# Interface edits in a minibinder against a bacterial PIN-domain protein

## The starting interface

The starting design, an 83-residue minibinder, sat with its β-sheet against a bacterial PIN-domain protein predicted to bind nucleic acids.

Target: MGSGIVIADAGPLIGLARLQKLTLFKDLFGEVLITHIVHGELFPATDHNDQPQIVEALNEGWLKIVDVDVGEWKPFSAGVDAGEGSAIFLACELASALLIIDDRSGRSEAKAHKLKFMGTAAVVGLAKLKGLIPLAAPVLYDLQASGYRLSNTVIETVLADVGE

Starting design: HKTPLARLVEELAAEHGADIVRVNGSVLVLFIFPDADGDVLVSFIRGPPALVDQGSEHEEENMAEFRRQVEATVERRERLQRR

A model of the two together, with the target as the first chain:
Amino acid sequence: MGSGIVIADAGPLIGLARLQKLTLFKDLFGEVLITHIVHGELFPATDHNDQPQIVEALNEGWLKIVDVDVGEWKPFSAGVDAGEGSAIFLACELASALLIIDDRSGRSEAKAHKLKFMGTAAVVGLAKLKGLIPLAAPVLYDLQASGYRLSNTVIETVLADVGE
Amino acid sequence: HKTPLARLVEELAAEHGADIVRVNGSVLVLFIFPDADGDVLVSFIRGPPALVDQGSEHEEENMAEFRRQVEATVERRERLQRR
């Protein structure tokens, strides 16, 4: 009975780190993988957007970088960026993976590869169900207010699923 | 060999077109519904919570409660999609 391997795109990590909630990933999933390409997106070379929580997660070892060689592999859709594409590639290579991804093109690509995935709003909902946060609503609305693209429909759906 | 709960989870997932993921000691049942804009809306239902009883006396009640939770979630999602 094997546990699924969790792979994250950059957006979900950045979104929760800005709210000081990055450790929800640790508490829910234990270990989270990112590709070296996604890692590069978290730390752009020119103007550092220092993400202290992400640095700490890497130092603690629960957020792990996996080097991938995608070779000639390409996503079906041109709208999938390199980070998303590499995360999808890694998920396809693993027997049991769960991809954390929000972008429309990335989700459509993951579906086309029959991958299992969930979004950041669902991560927050799961955290409420596990008792890691008392309410999902404040976190979801804070995420939306911080500029994260999160529709009211998605928020309402998650709130209904977790009984708020 | 699968437990009766594991078989029920698989049955309900197949019945409603959901995926099953096991991660960090949890069993996640993921529902994906297209919304009105053609986006894929990913949802989550975890398996029976702290009410799960490993003894046989309450097993049927726990499984019925889980089935009811899944069916309620599917119905709620269908209502939200119609908006």

Binder strand 1 made backbone hydrogen bonds with target G4 and K116. Strands 2 and 3 covered target F117, M118, L126 and L129, while helix 3 lay against target T157 and D161. All structures and outcomes were computed, not measured.

## The sheet and its flanking helix

For the first design, with R22→N, L28→K and L30→F, predicted binding strength shrank sharply. Binder R22 had shared a backbone hydrogen bond with target G4, L28 had rested on target L126, and L30 had grazed target L98 and F117. No reliable pose emerged. Placing a charge against leucine was one plausible cost.

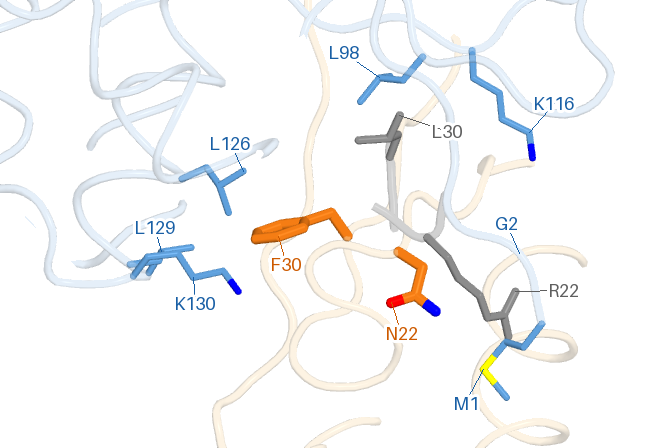
R22→N and L30→F overlaid on the earlier pose near target M1, L98 and K116, with old side chains gray, new ones orange and target residues blue. Each close-up shows one of several predicted models, with close polar atoms joined by dashes; the text follows the consensus of the predictions, so the two can differ.

Predicted affinity for the V21→F, N24→S and D39→E design went down. Binder V21 had contacted target L98 and K116, N24 had hydrogen-bonded to target S3 and L28, and D39 had paired with target R104. Serine may have been too short to replace asparagine, but the pose was uncertain.

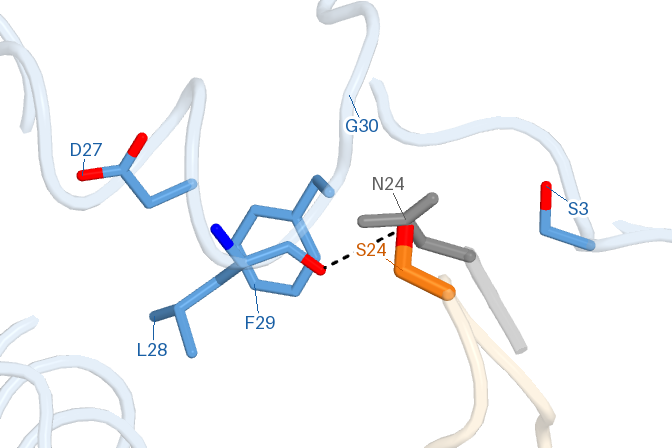
N24→S beside target S3, L28 and F29.

Against a design carrying L41→V, R76→F and R77→E, the current lead was predicted to remain much the better binder. Binder L41 had touched target V154, and both arginines had formed salt bridges with target D161. Removing both positive charges and adding an acid probably suited that aspartate poorly, although no dependable pose showed this.

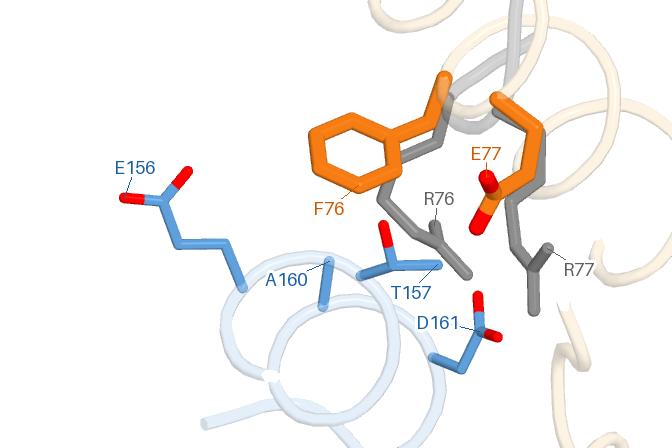
R76→F and R77→E overlaid on the earlier pose near target T157, A160 and D161.

Next to the current lead, the I20→Y and R77→K design was modelled to bind far worse, with no trustworthy pose. Binder I20 had bonded to target K116 through its backbone, and lysine preserved the charge that had faced target D161. The old contacts did not explain the loss.

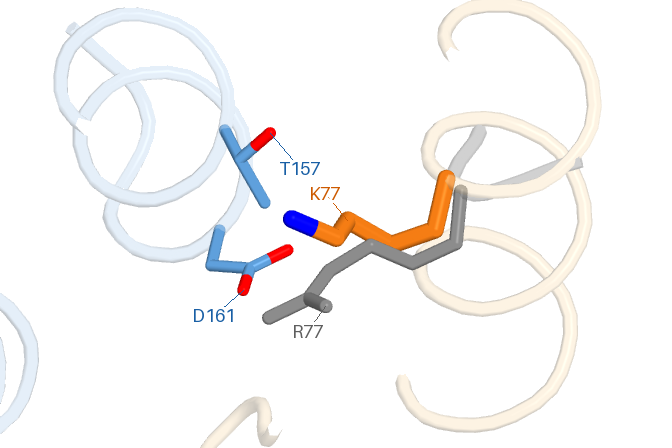
R77→K overlaid on the earlier pose near target T157 and D161.

R22→Q, N24→L and R83→S made a much poorer predicted binder, whose placement was unresolved. Binder R22 had bonded through its backbone, and R83 had only brushed target E156. Leucine lacked the hydrogen-bonding amide of binder N24, making that edit a reasonable suspect.

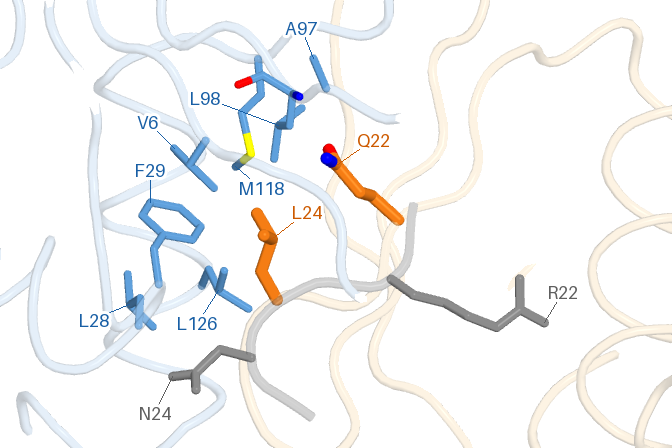
N24→L and R22→Q overlaid on the earlier pose, with target L28, F29 and L98.

With I20→E and L30→V, computed binding strength fell steeply. The original binder residues had supplied a backbone bond to target K116 and light contact with target L98 and F117. No convincing pose was found, and the cause remained unclear.

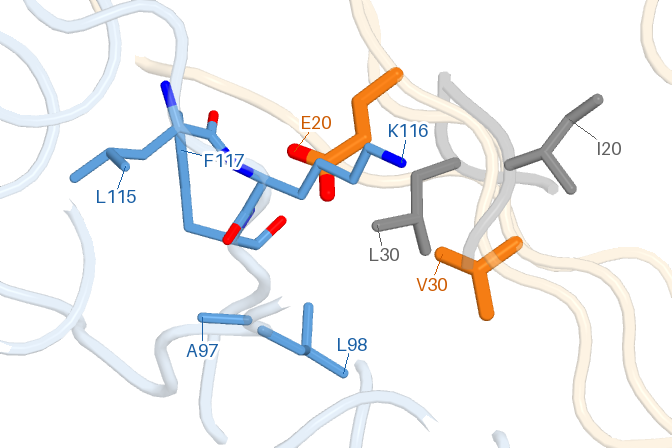
L30→V and I20→E overlaid on the earlier pose near target L98, K116 and F117.

## Strand 3 and its surroundings

Predicted affinity for the I20→Y, D39→E and V42→W design stayed about the same, and the edits were not retained. Binder Y20 kept the backbone bond and reached target M1, E39 preserved the salt bridge to target R104, and W42 covered target F117 and M118 as valine had. The backbone bond from binder N24 to target S3 disappeared. Tolerance of Y20 here cast suspicion on R77→K in the earlier pairing.

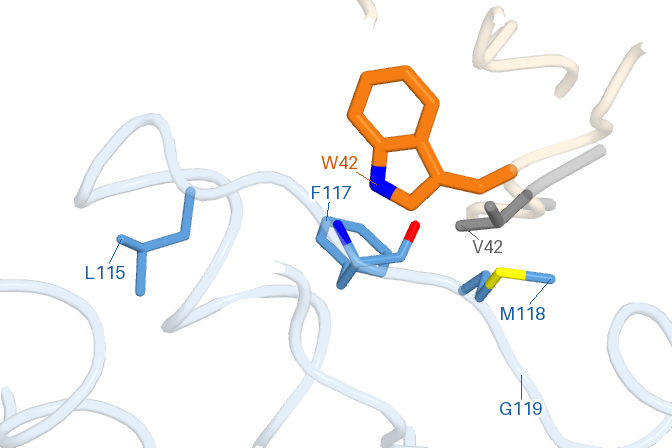
V42→W against target F117 and M118.

Faced with L30→E, V42→E and R76→S, the current lead was expected to bind far more strongly. The edits placed acids where binder L30 and V42 had met nonpolar surface around target F117, and removed an arginine partner of target D161. Burying carboxylates was probably costly, though the pose could not be established.

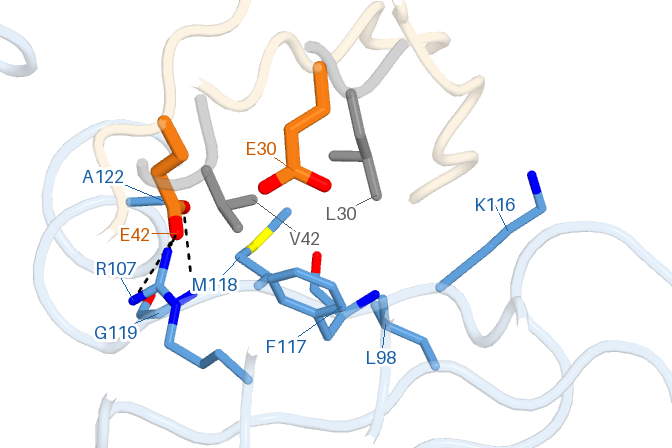
V42→E and L30→E near target L98, F117 and M118.

The E15→K, R46→Y and T73→I design was predicted to bind far better and became the current lead. Binder R46 had touched target L129 but held its positive charge near target K130. Tyrosine removed that likely repulsion and packed against target L126, L129 and K130. Binder position 15 still made no stable contact, and position 73 still only grazed target D161, so Y46 was the likeliest contributor, though never tested alone. Binder F44 gained a backbone bond to target D161 as binder R77 lost its salt bridge there.

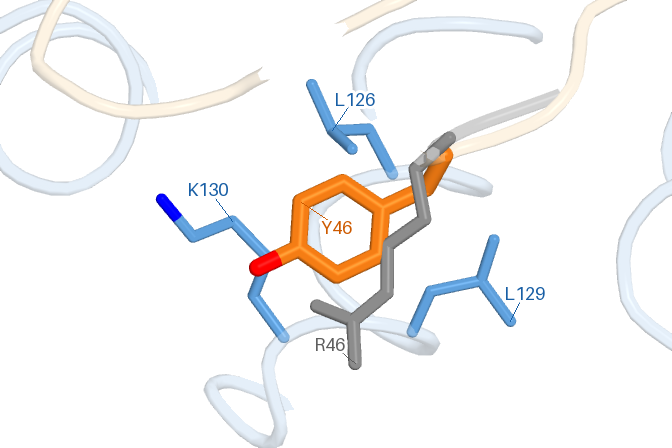
R46→Y against target L126, L129 and K130.

Relative to the current lead, D19→W and F44→R gave a far weaker predicted binder. Binder W19 added target F117 to the existing contact with target K116. Binder F44, however, had nestled among target M118, A122, G125, L126, L129 and V162, whereas arginine made no lasting contact and the pose shifted. This nonpolar pocket apparently rejected a charge.

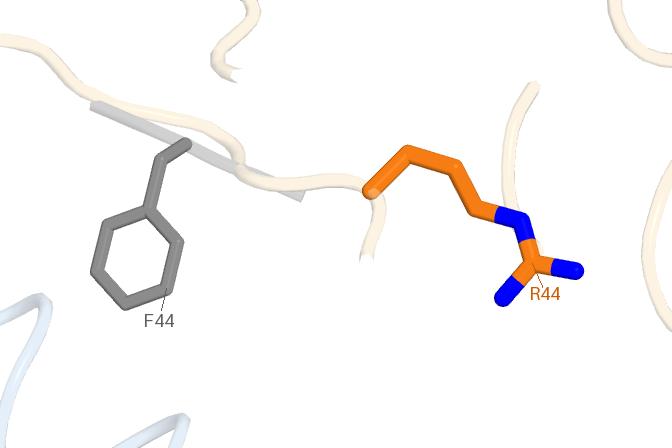
F44→R, with the old binder overlaid on the new pose and no target residue near enough to draw.

## Strand 1 and the neighbouring sheet

For D19→E, V21→N and V23→Y, predicted binding strength dropped markedly. Binder E19 gained a salt bridge to target K116, and Y23 kept valine's partners, but N21 gave up packing on target L98 and K116 and merely brushed target S96. The binder moved, and its I20 and N24 lost their original hydrogen bonds, perhaps outweighing the new ion pair.

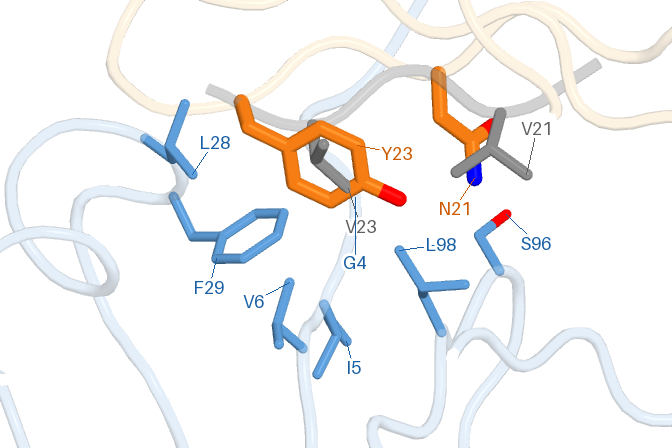
V23→Y and V21→N near target V6, F29, S96 and L98.

Computed affinity for the N24→E and V42→I design went down substantially. Binder I42 still lay on target F117 and M118. Binder E24 lost asparagine's hydrogen bonds and scarcely reached target G2, S3 and F29, while the backbone bond between binder R22 and target G4 vanished. The damage therefore seemed centred on the loop.

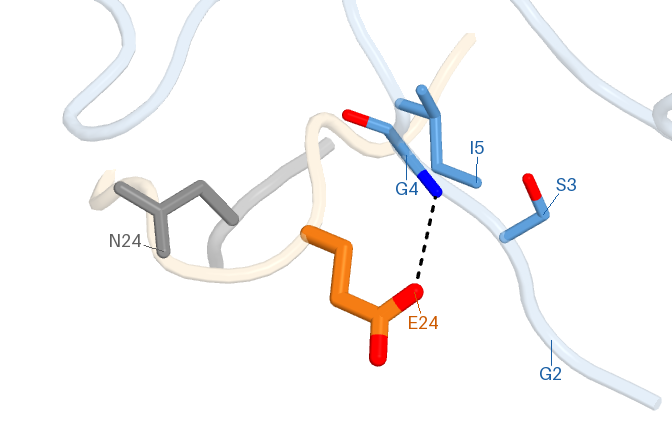
N24→E near target G2, S3 and G4, with the old binder overlaid on the new pose.

With V21→I and G47→I, the current lead was outperformed in predicted binding, and this design replaced it. Binder I21 retained contact with target L98 and K116 and extended to target G4 and A97. Binder position 47 had no persistent contact before or after, suggesting that the extra carbon at 21 filled spare room, although the edits were not separated.

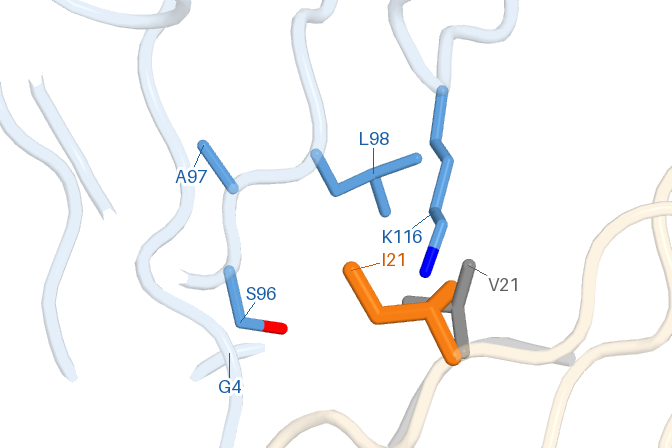
V21→I among target G4, A97, L98 and K116.

Next to the current lead, the I21→F and F44→W design was modelled to bind much less well. Both larger rings kept their predecessors' packing partners, but the backbone bonds from binder 44 to target D161 and from binder I20 to target K116 were lost. The added bulk may have pushed the strands away from the target.

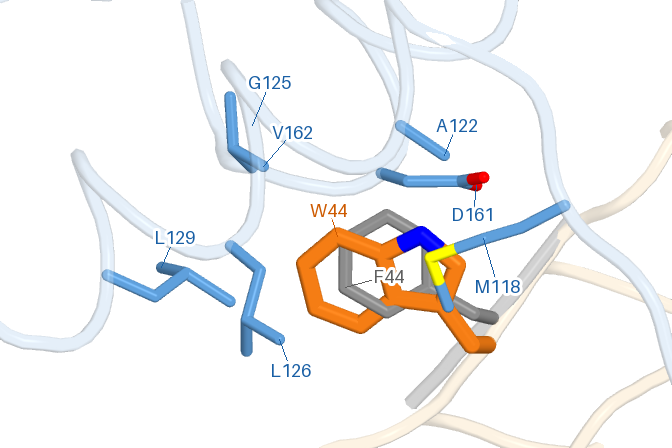
F44→W among target M118, A122, L126, L129 and V162.

A14→E, E65→R and F66→L made a roughly equivalent predicted binder and were not carried forward. These positions on binder helices 1 and 3 made no sustained target contact before or after, consistent with the unchanged outcome.

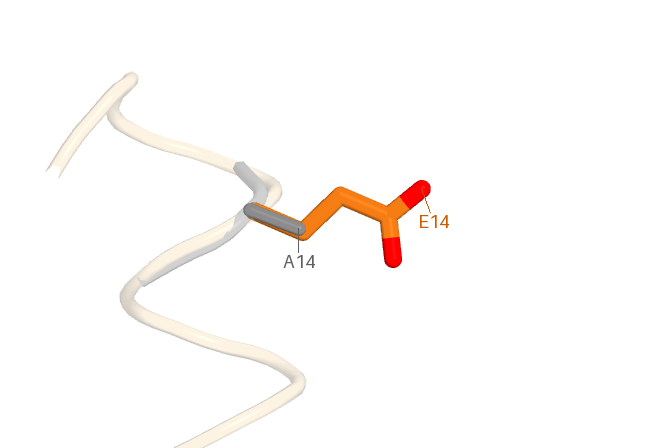
A14→E, with no target residue near enough to draw.

For R22→T, V42→M and F44→W, expected binding strength shrank greatly. Binder T22 kept the backbone bond to target G4, and M42 still covered target F117 and M118. Binder W44 again occupied the pocket without the backbone bond to target D161, strengthening the inference that tryptophan was too large.

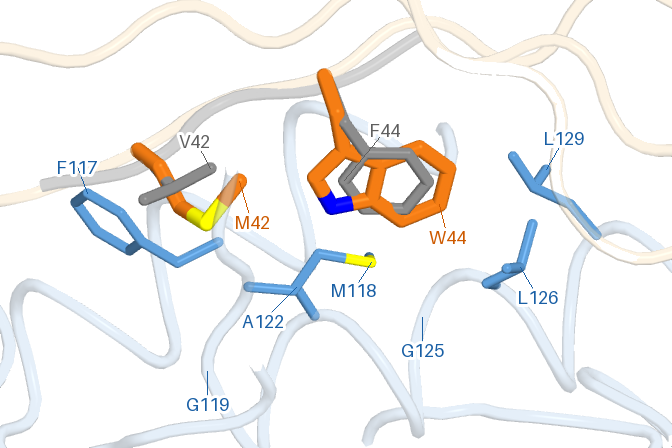
F44→W and V42→M near target F117, M118, A122 and L126.

Predicted affinity for the I21→Q, R22→K and P34→S design was essentially unchanged, so the current lead stood. Binder Q21 traded packing on target G4 and A97 for hydrogen bonds to target S96 and K116, while still contacting target L98. Its greater length may explain why it fitted where asparagine had not. Binder K22 kept the backbone bond and touched target M1, and S34, like proline, only skimmed target K111.

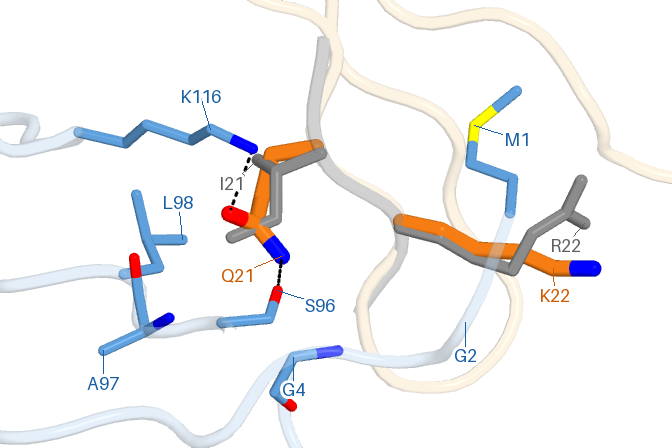
I21→Q and R22→K near target M1, G4, S96 and K116.

## The interface as a whole

The best design carried E15→K, V21→I, R46→Y, G47→I and T73→I. Its interface was confidently modelled, and its predicted binding far exceeded that of the starting design.

Final design: HKTPLARLVEELAAKHGADIIRVNGSVLVLFIFPDADGDVLVSFIYIPPALVDQGSEHEEENMAEFRRQVEAIVERRERLQRR

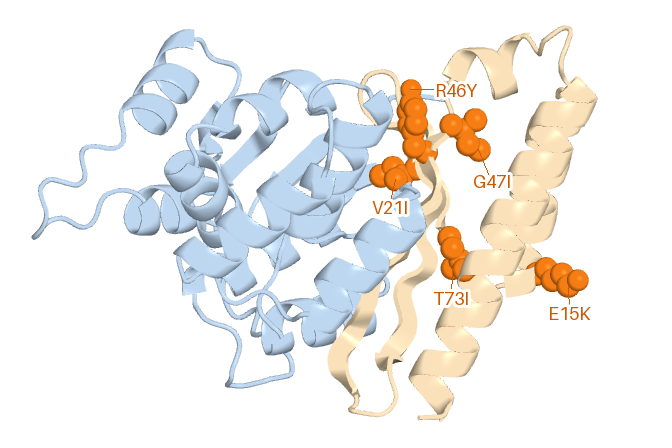
The final complex, with the target pale blue, the binder pale orange and side chains differing from the start as orange spheres.

The predictions favored phenylalanine at binder 44, in the nonpolar pocket around target A122 and L126, and an uncharged aromatic at binder 46, beside target L129 and K130. Binder 21 suited isoleucine or glutamine against target L98 and K116, and binder 24 suited asparagine. The best design also kept backbone bonds from binder 20 and 22, a nonpolar residue at 42 over target F117, an acid at 39 facing target R104, and arginine at 76 facing target D161.

Since every design combined edits, the cautions remained inferences. The predictions disfavored arginine or tryptophan at binder 44, phenylalanine or asparagine at 21, replacement of binder N24, and charges on the sheet's nonpolar face.